Nanobody variants against a bacterial DUF5655 domain-containing protein

Target sequence: MGNHVEIETFIDQWPESSNGCQAVFSRLYDFLKRLSGTRIEFHARPGITYSLRGVPQNDSHYPLFVMIDVIDDQPRWLSVCFYEQLVNDAEGRGDTVPGGLLGEDGLCFDVESEDEELIHYLMQLIAEACEAVGE

Starting nanobody, numbered sequentially along the chain: EVQLVESGGGLVQPGGSLRLSCVGSGRLSSFRYLGWYRQAPGQEPEFLARITSRGNTIYADSVKGRFTISRDLAKSTVYLQMDYLKPEDTAVYYCNALRISDGIRAWGQGTQVTVSS

All structures and binding changes below were predicted by computation, and none was measured.

Against the starting nanobody, Arg54Lys with Ile100Tyr was predicted to leave a poorer binder. Arg54 in CDR2 had rested on target Asp95, and Ile100 in CDR3 on target Thr49 and Ile71. The variant had no reliable pose, so crowding by the larger tyrosine was only a possibility. The starting nanobody remained the working design.

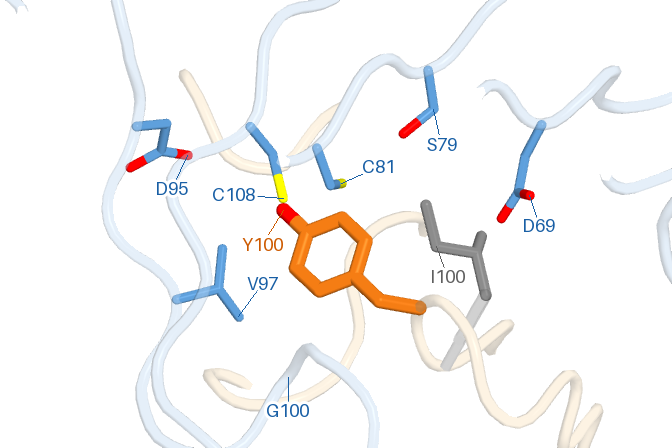
Ile100Tyr, with the old side chain in gray, the new one in orange, and target residues including Asp69, Ser79 and Cys81 in blue. Each close-up shows one of several predicted models, with close polar atoms joined by dashes; a bond that most other predictions lack is treated as absent in the text.

The variant with Arg32Ser, Arg50Lys and Thr52Val, modelled with the target, seemed a far weaker binder. Arg32 in CDR1 had formed salt bridges with target Asp95 and Asp110, while in CDR2 Arg50 had leaned on target Trp77 and Thr52 had grazed target Asp110. The new contacts were uncertain, but a short, neutral serine cannot supply those salt bridges, which plausibly contributed.

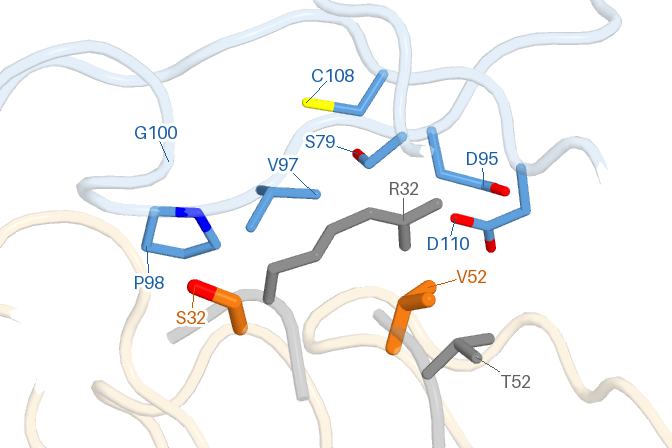
Arg32Ser and Thr52Val, with target Asp95, Cys108 and Asp110.

Carrying Ser30Asp, Arg54Tyr and Arg105Phe, the binder was greatly impaired in predicted binding relative to the working design. It could not be placed with confidence. Ser30 in CDR1 had skimmed target Val97 to Gly100, and Arg105 in CDR3 had paired with target Asp72. Removing two arginines and adding a carboxylate may have suited this acidic surface poorly.

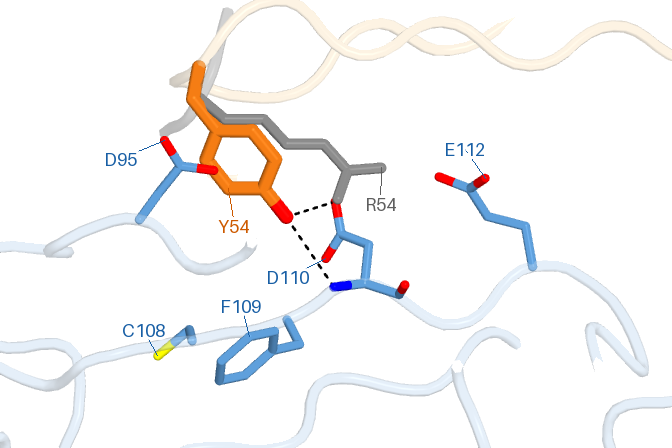
Arg54Tyr, with target Asp95, Asp110 and Glu112.

The next variant combined Arg50Asn and Leu98Phe, and its computed affinity worsened sharply. Arg50 had lain against target Trp77, and Leu98 in CDR3 against target Thr49 and Ile71. Asparagine may have been too short or phenylalanine too bulky, but no dependable complex emerged to test either idea.

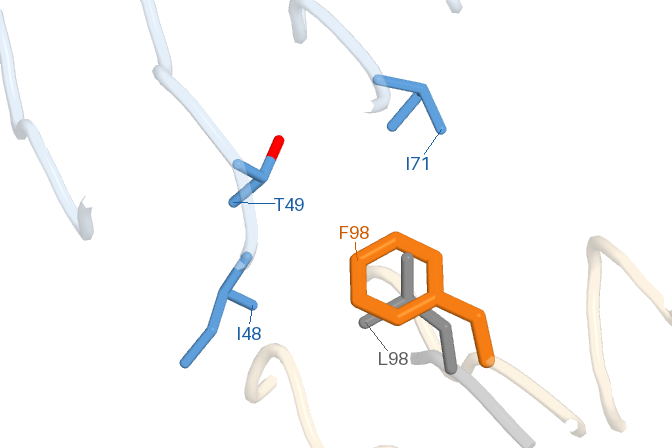
Leu98Phe, with target Ile48, Thr49 and Ile71.

After Ile100Tyr and Arg105Lys, predicted affinity for the target was reduced. The pose was unresolved. Lysine kept the charge that had paired with target Asp72, though it lacked arginine's forked hydrogen-bonding group. Tyrosine again replaced the isoleucine that had met target Thr49 and Ile71, making it a suspect without isolating it.

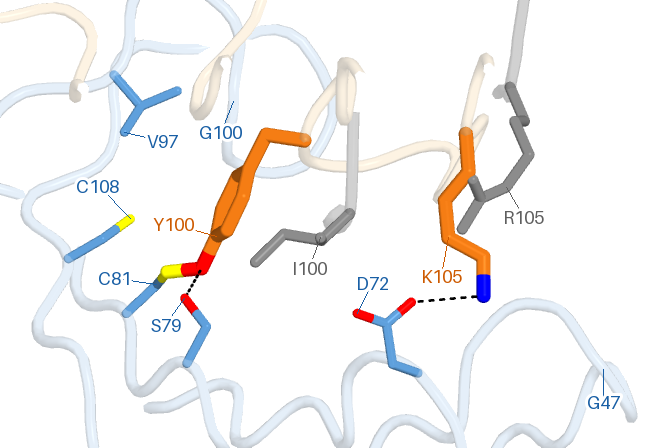
Ile100Tyr and Arg105Lys, with target Asp72, Ser79 and Cys81.

Bearing Tyr33Arg and Ser101Lys, the nanobody was expected to bind much less strongly. Tyr33 in CDR1 had covered target Ile71 and Trp77 and hydrogen-bonded to target Trp77 and Asp110. Ser101 in CDR3 had bonded to the backbone of target Gly100 and Leu102. Long, flexible cations were probably poor substitutes, although their placement remained unknown.

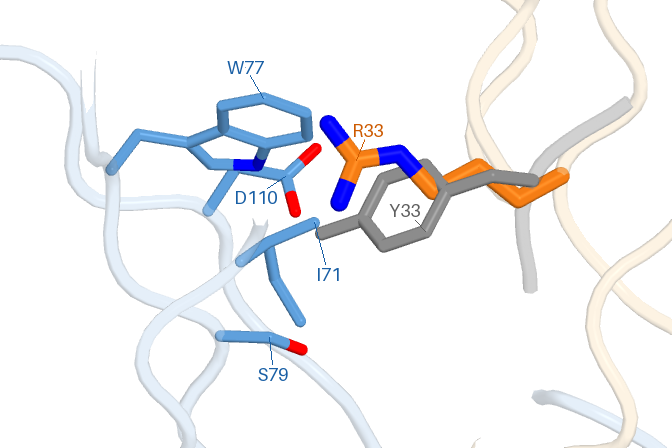
Tyr33Arg, with the variant laid onto the earlier design's pose, beside target Ile71, Trp77 and Asp110.

Against the working design, still the starting sequence, Arg27Lys, Ile58Asn and Gly103Lys were predicted to give a poorer binder. Arg27 had made no lasting contact, Ile58 had brushed target Glu112, and Gly103 had brushed target Arg45 and Ile48. These faint contacts did not explain the loss, and the variant offered no trustworthy pose.

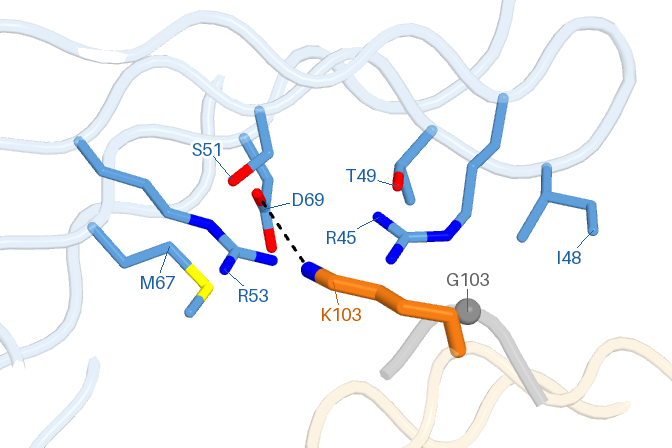
Gly103Lys, with target Arg45, Ile48 and Asp69.

Modelled in the complex, the variant with Ser30Thr, Thr52Asn and Arg99Leu appeared a far stronger binder. All three positions had previously made only glancing contact. Now Asn52 hydrogen-bonded to target Asp95 and Asp110, Thr30 sat against target Gly99, and Leu99 against target Gly100. An amide can donate hydrogen bonds to carboxylates, and glycines leave room for close packing, so any of the three could have helped. This variant became the working design.

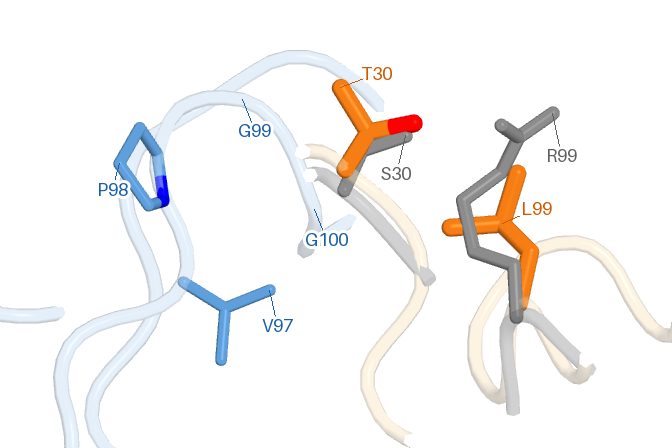
Ser30Thr and Arg99Leu, with target Val97, Pro98, Gly99 and Gly100.

With Tyr33Phe and Arg105Glu, computed binding was severely impaired relative to the new working design. Phenylalanine lacked the hydroxyl suited to Tyr33's hydrogen bonds, now with target Ser79 and Asp110, and glutamate reversed the charge that had faced target Asp72. Both were plausible costs, though no credible pose was available to confirm them.

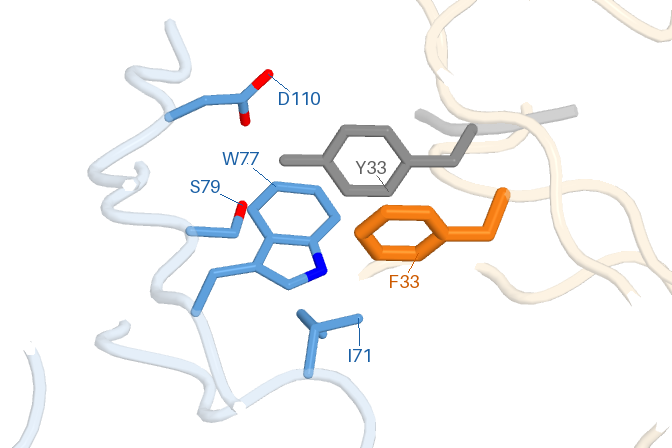
Tyr33Phe, with target Trp77, Ser79 and Asp110.

Ser53Lys, Asp102Gly and Arg105Ile were entered together, and predicted affinity fell steeply. Ser53 in CDR2 had bonded to the backbone of target Thr96, Asp102 had lightly met target Arg45 and Leu102, and Arg105 had engaged target Ile48 and Asp72. The new arrangement was uncertain, but isoleucine could not keep the salt bridge, and lysine may have been too long for serine's place.

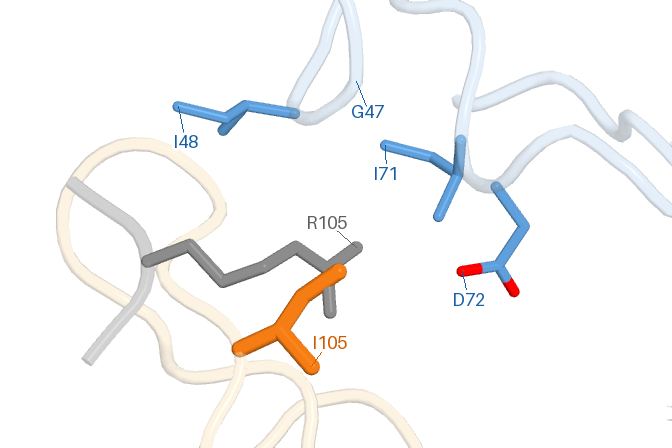
Arg105Ile, with target Ile48, Ile71 and Asp72.

Following Tyr33Phe, Arg50His and Ile58Arg, modelled affinity was lower. Phe33 and His50 both stayed against target Trp77, but the former lost the hydrogen bonds to target Ser79 and Asp110, and the latter the salt bridge to target Glu112. Arg58 gained packing against target Trp77 and a salt bridge to target Asp72, apparently too little to compensate.

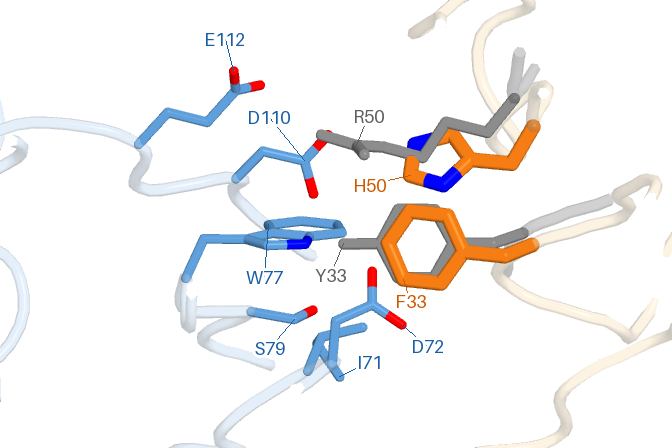
Tyr33Phe and Arg50His, with target Trp77, Ser79, Asp110 and Glu112.

Bearing Thr30Val and Leu99Val, the binder was predicted to hold the target much less strongly. Val30 lost threonine's packing against target Gly99 and only grazed its neighbours, while the shorter Val99 no longer reached target Gly100. Valine resembles threonine in shape, so the missing hydroxyl may have mattered, but the two replacements were not separated.

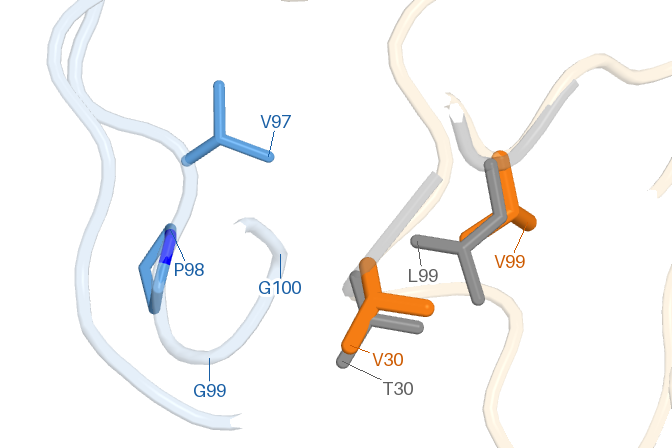
Thr30Val and Leu99Val, with target Val97 through Gly100.

Compared with the working design, Thr30Gln, Ile58Val and Leu99Ser were predicted to make a better binder. Neither Gln30 nor Ser99 kept a steady contact, and Val58, like isoleucine, scarcely met target Glu112. Ile100 regained target Ile71, while Arg54 and Ser101 lost hydrogen bonds involving backbone atoms. The contacts did not clearly explain the gain, though they suggested that packing against target Gly99 and Gly100 was dispensable. All three replacements were carried forward.

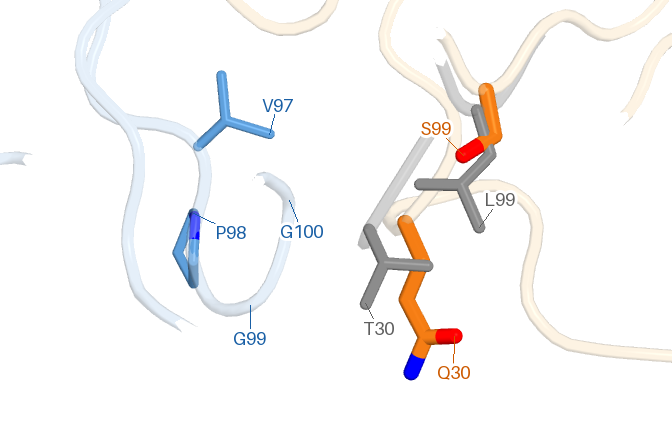
Thr30Gln and Leu99Ser, with target Val97 through Gly100.

The variant with Tyr33Phe and Arg105Asn looked a far weaker binder in the modelled complex. Phe33 retained only its packing against target Trp77, losing target Ile71 and the hydrogen bonds to target Ser79 and Asp110. Asn105 still lay on target Ile48 but had no charge to pair with target Asp72, which also lost its bond to the binder's framework Tyr37. The remaining packing seemed insufficient without these polar contacts.

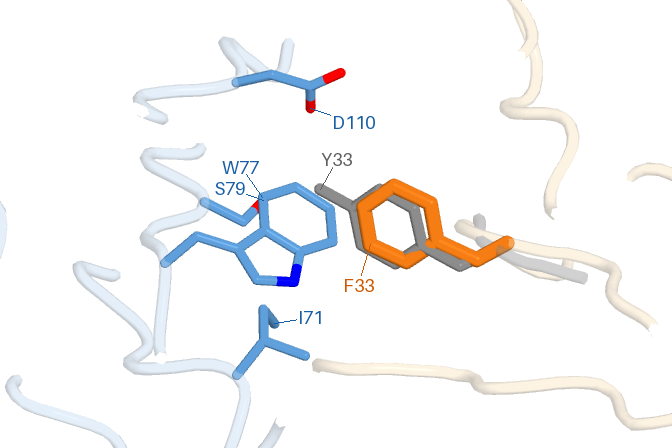
Tyr33Phe, with target Ile71, Trp77, Ser79 and Asp110.

Carrying Tyr33Asp, Ser101Asn and Gly103Tyr, the nanobody was heavily impaired in predicted binding. The pose moved, and Tyr103 gained contacts with target Thr49 and Asp69. However, Asp33 hardly reached target Trp77, Asn101 lost serine's bonds to the target backbone, and Arg32 parted from target Asp95. Repulsion between the new Asp33 and target Asp110 may have encouraged the shift.

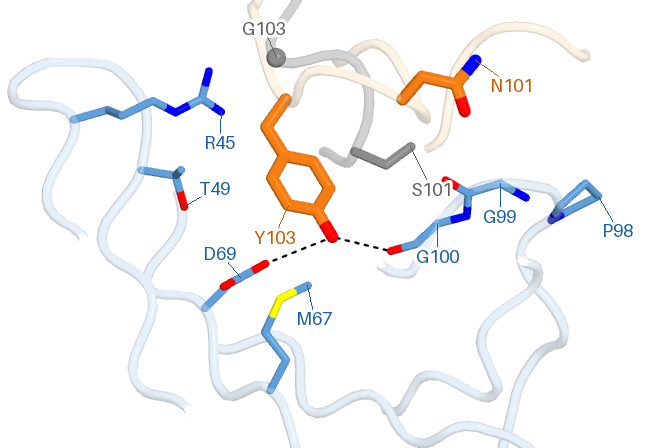
Gly103Tyr and Ser101Asn, with the old binder laid onto the new pose, beside target Thr49, Asp69, Pro98 and Gly99.

Tyr33Ile was paired with Arg50Val, and computed affinity worsened greatly. Both original residues had lain against target Trp77, with Tyr33 also bonding to target Ser79 and Asp110 and Arg50 to target Glu112. No convincing pose was found, but short aliphatic side chains could offer none of those polar bonds.

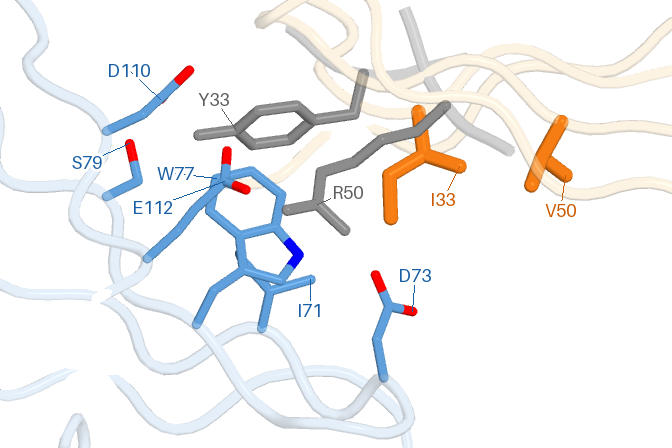
Tyr33Ile and Arg50Val, with target Trp77, Asp110 and Glu112.

After Ser101Tyr, Asp102Phe and Arg105Ser, expected affinity was reduced. In a shifted pose, Tyr101 nestled among target Leu64, Leu101 and Leu102, and Phe102 also met target Leu102. Yet the former Ser101 bonds to the target backbone were gone, and Ser105 had no salt bridge to target Asp72. The added aromatic packing apparently did not repay those losses.

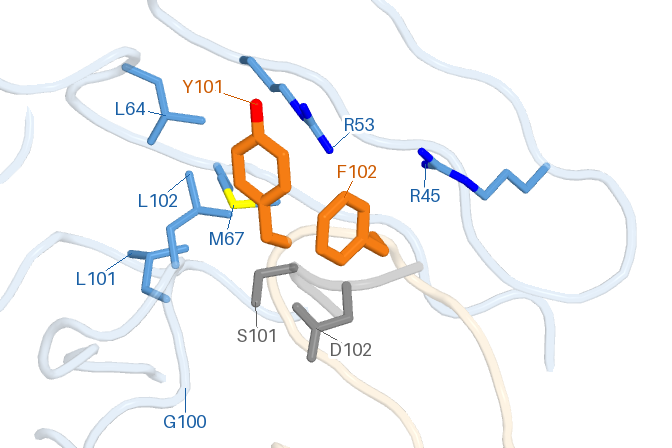
Ser101Tyr and Asp102Phe, with target Arg45, Leu64, Leu101 and Leu102.

Bearing Arg54Gly and Ser101Met, the nanobody was predicted to bind more strongly. Gly54 gave up a salt bridge to target Asp95. Met101 traded serine's hydrogen bonds for packing against target Met67, Cys81 and Tyr83, while Ile100 left target Ile71 and gained target Ser79 and Cys81. A flexible, nonpolar methionine plausibly suited this patch, although its effect was not separated from the glycine's. Both replacements were kept.

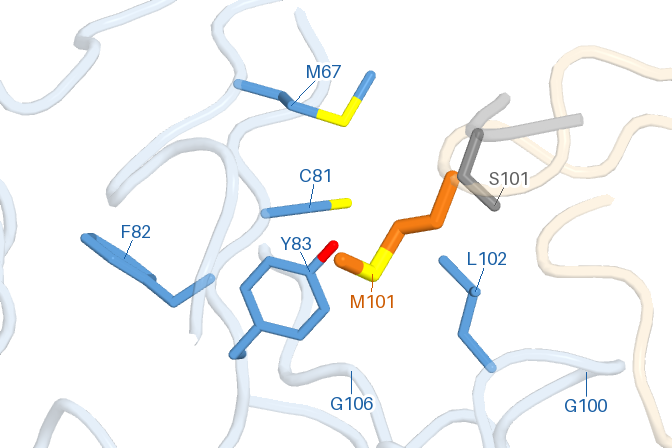
Ser101Met, with target Met67, Cys81 and Tyr83.

This variant was the best overall, with predicted binding far better than at the start. It differed from the starting nanobody by Ser30Gln, Thr52Asn, Arg54Gly, Ile58Val, Arg99Ser and Ser101Met.

Final sequence: EVQLVESGGGLVQPGGSLRLSCVGSGRLSQFRYLGWYRQAPGQEPEFLARINSGGNTVYADSVKGRFTISRDLAKSTVYLQMDYLKPEDTAVYYCNALSIMDGIRAWGQGTQVTVSS

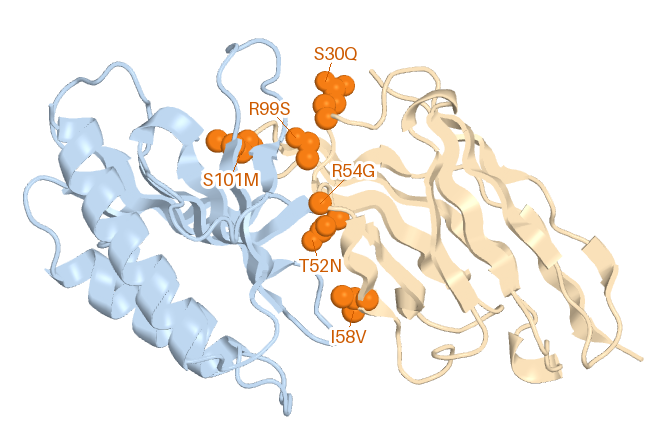
The whole final complex, with the target in pale blue, the binder in pale orange and the side chains that differ from the start as orange spheres.

Because replacements always came in groups, the preferences at single positions remained inferences. The predictions favored cations and hydrogen-bond donors facing the target's acidic residues: Arg32 at target Asp95 and Asp110, Asn52 at target Asp110, Arg50 at target Glu112, and Arg105 with Tyr37 at target Asp72. At binder position 33 they favored tyrosine, with a ring for target Trp77 and a hydroxyl for target Ser79 and Asp110. Nonpolar, nonaromatic CDR3 side chains completed the interface, with Leu98 on target Thr49 and Ile71, and Ile100 and Met101 around target Met67 and Cys81.

The predictions accepted neutral polar residues at binder positions 30 and 99, and glycine at 54. They disfavored every variant that replaced Arg32, Tyr33, Arg50 or Arg105, even conservatively, as well as those that enlarged Gly103 or put aromatic rings at binder positions 98, 100 or 101.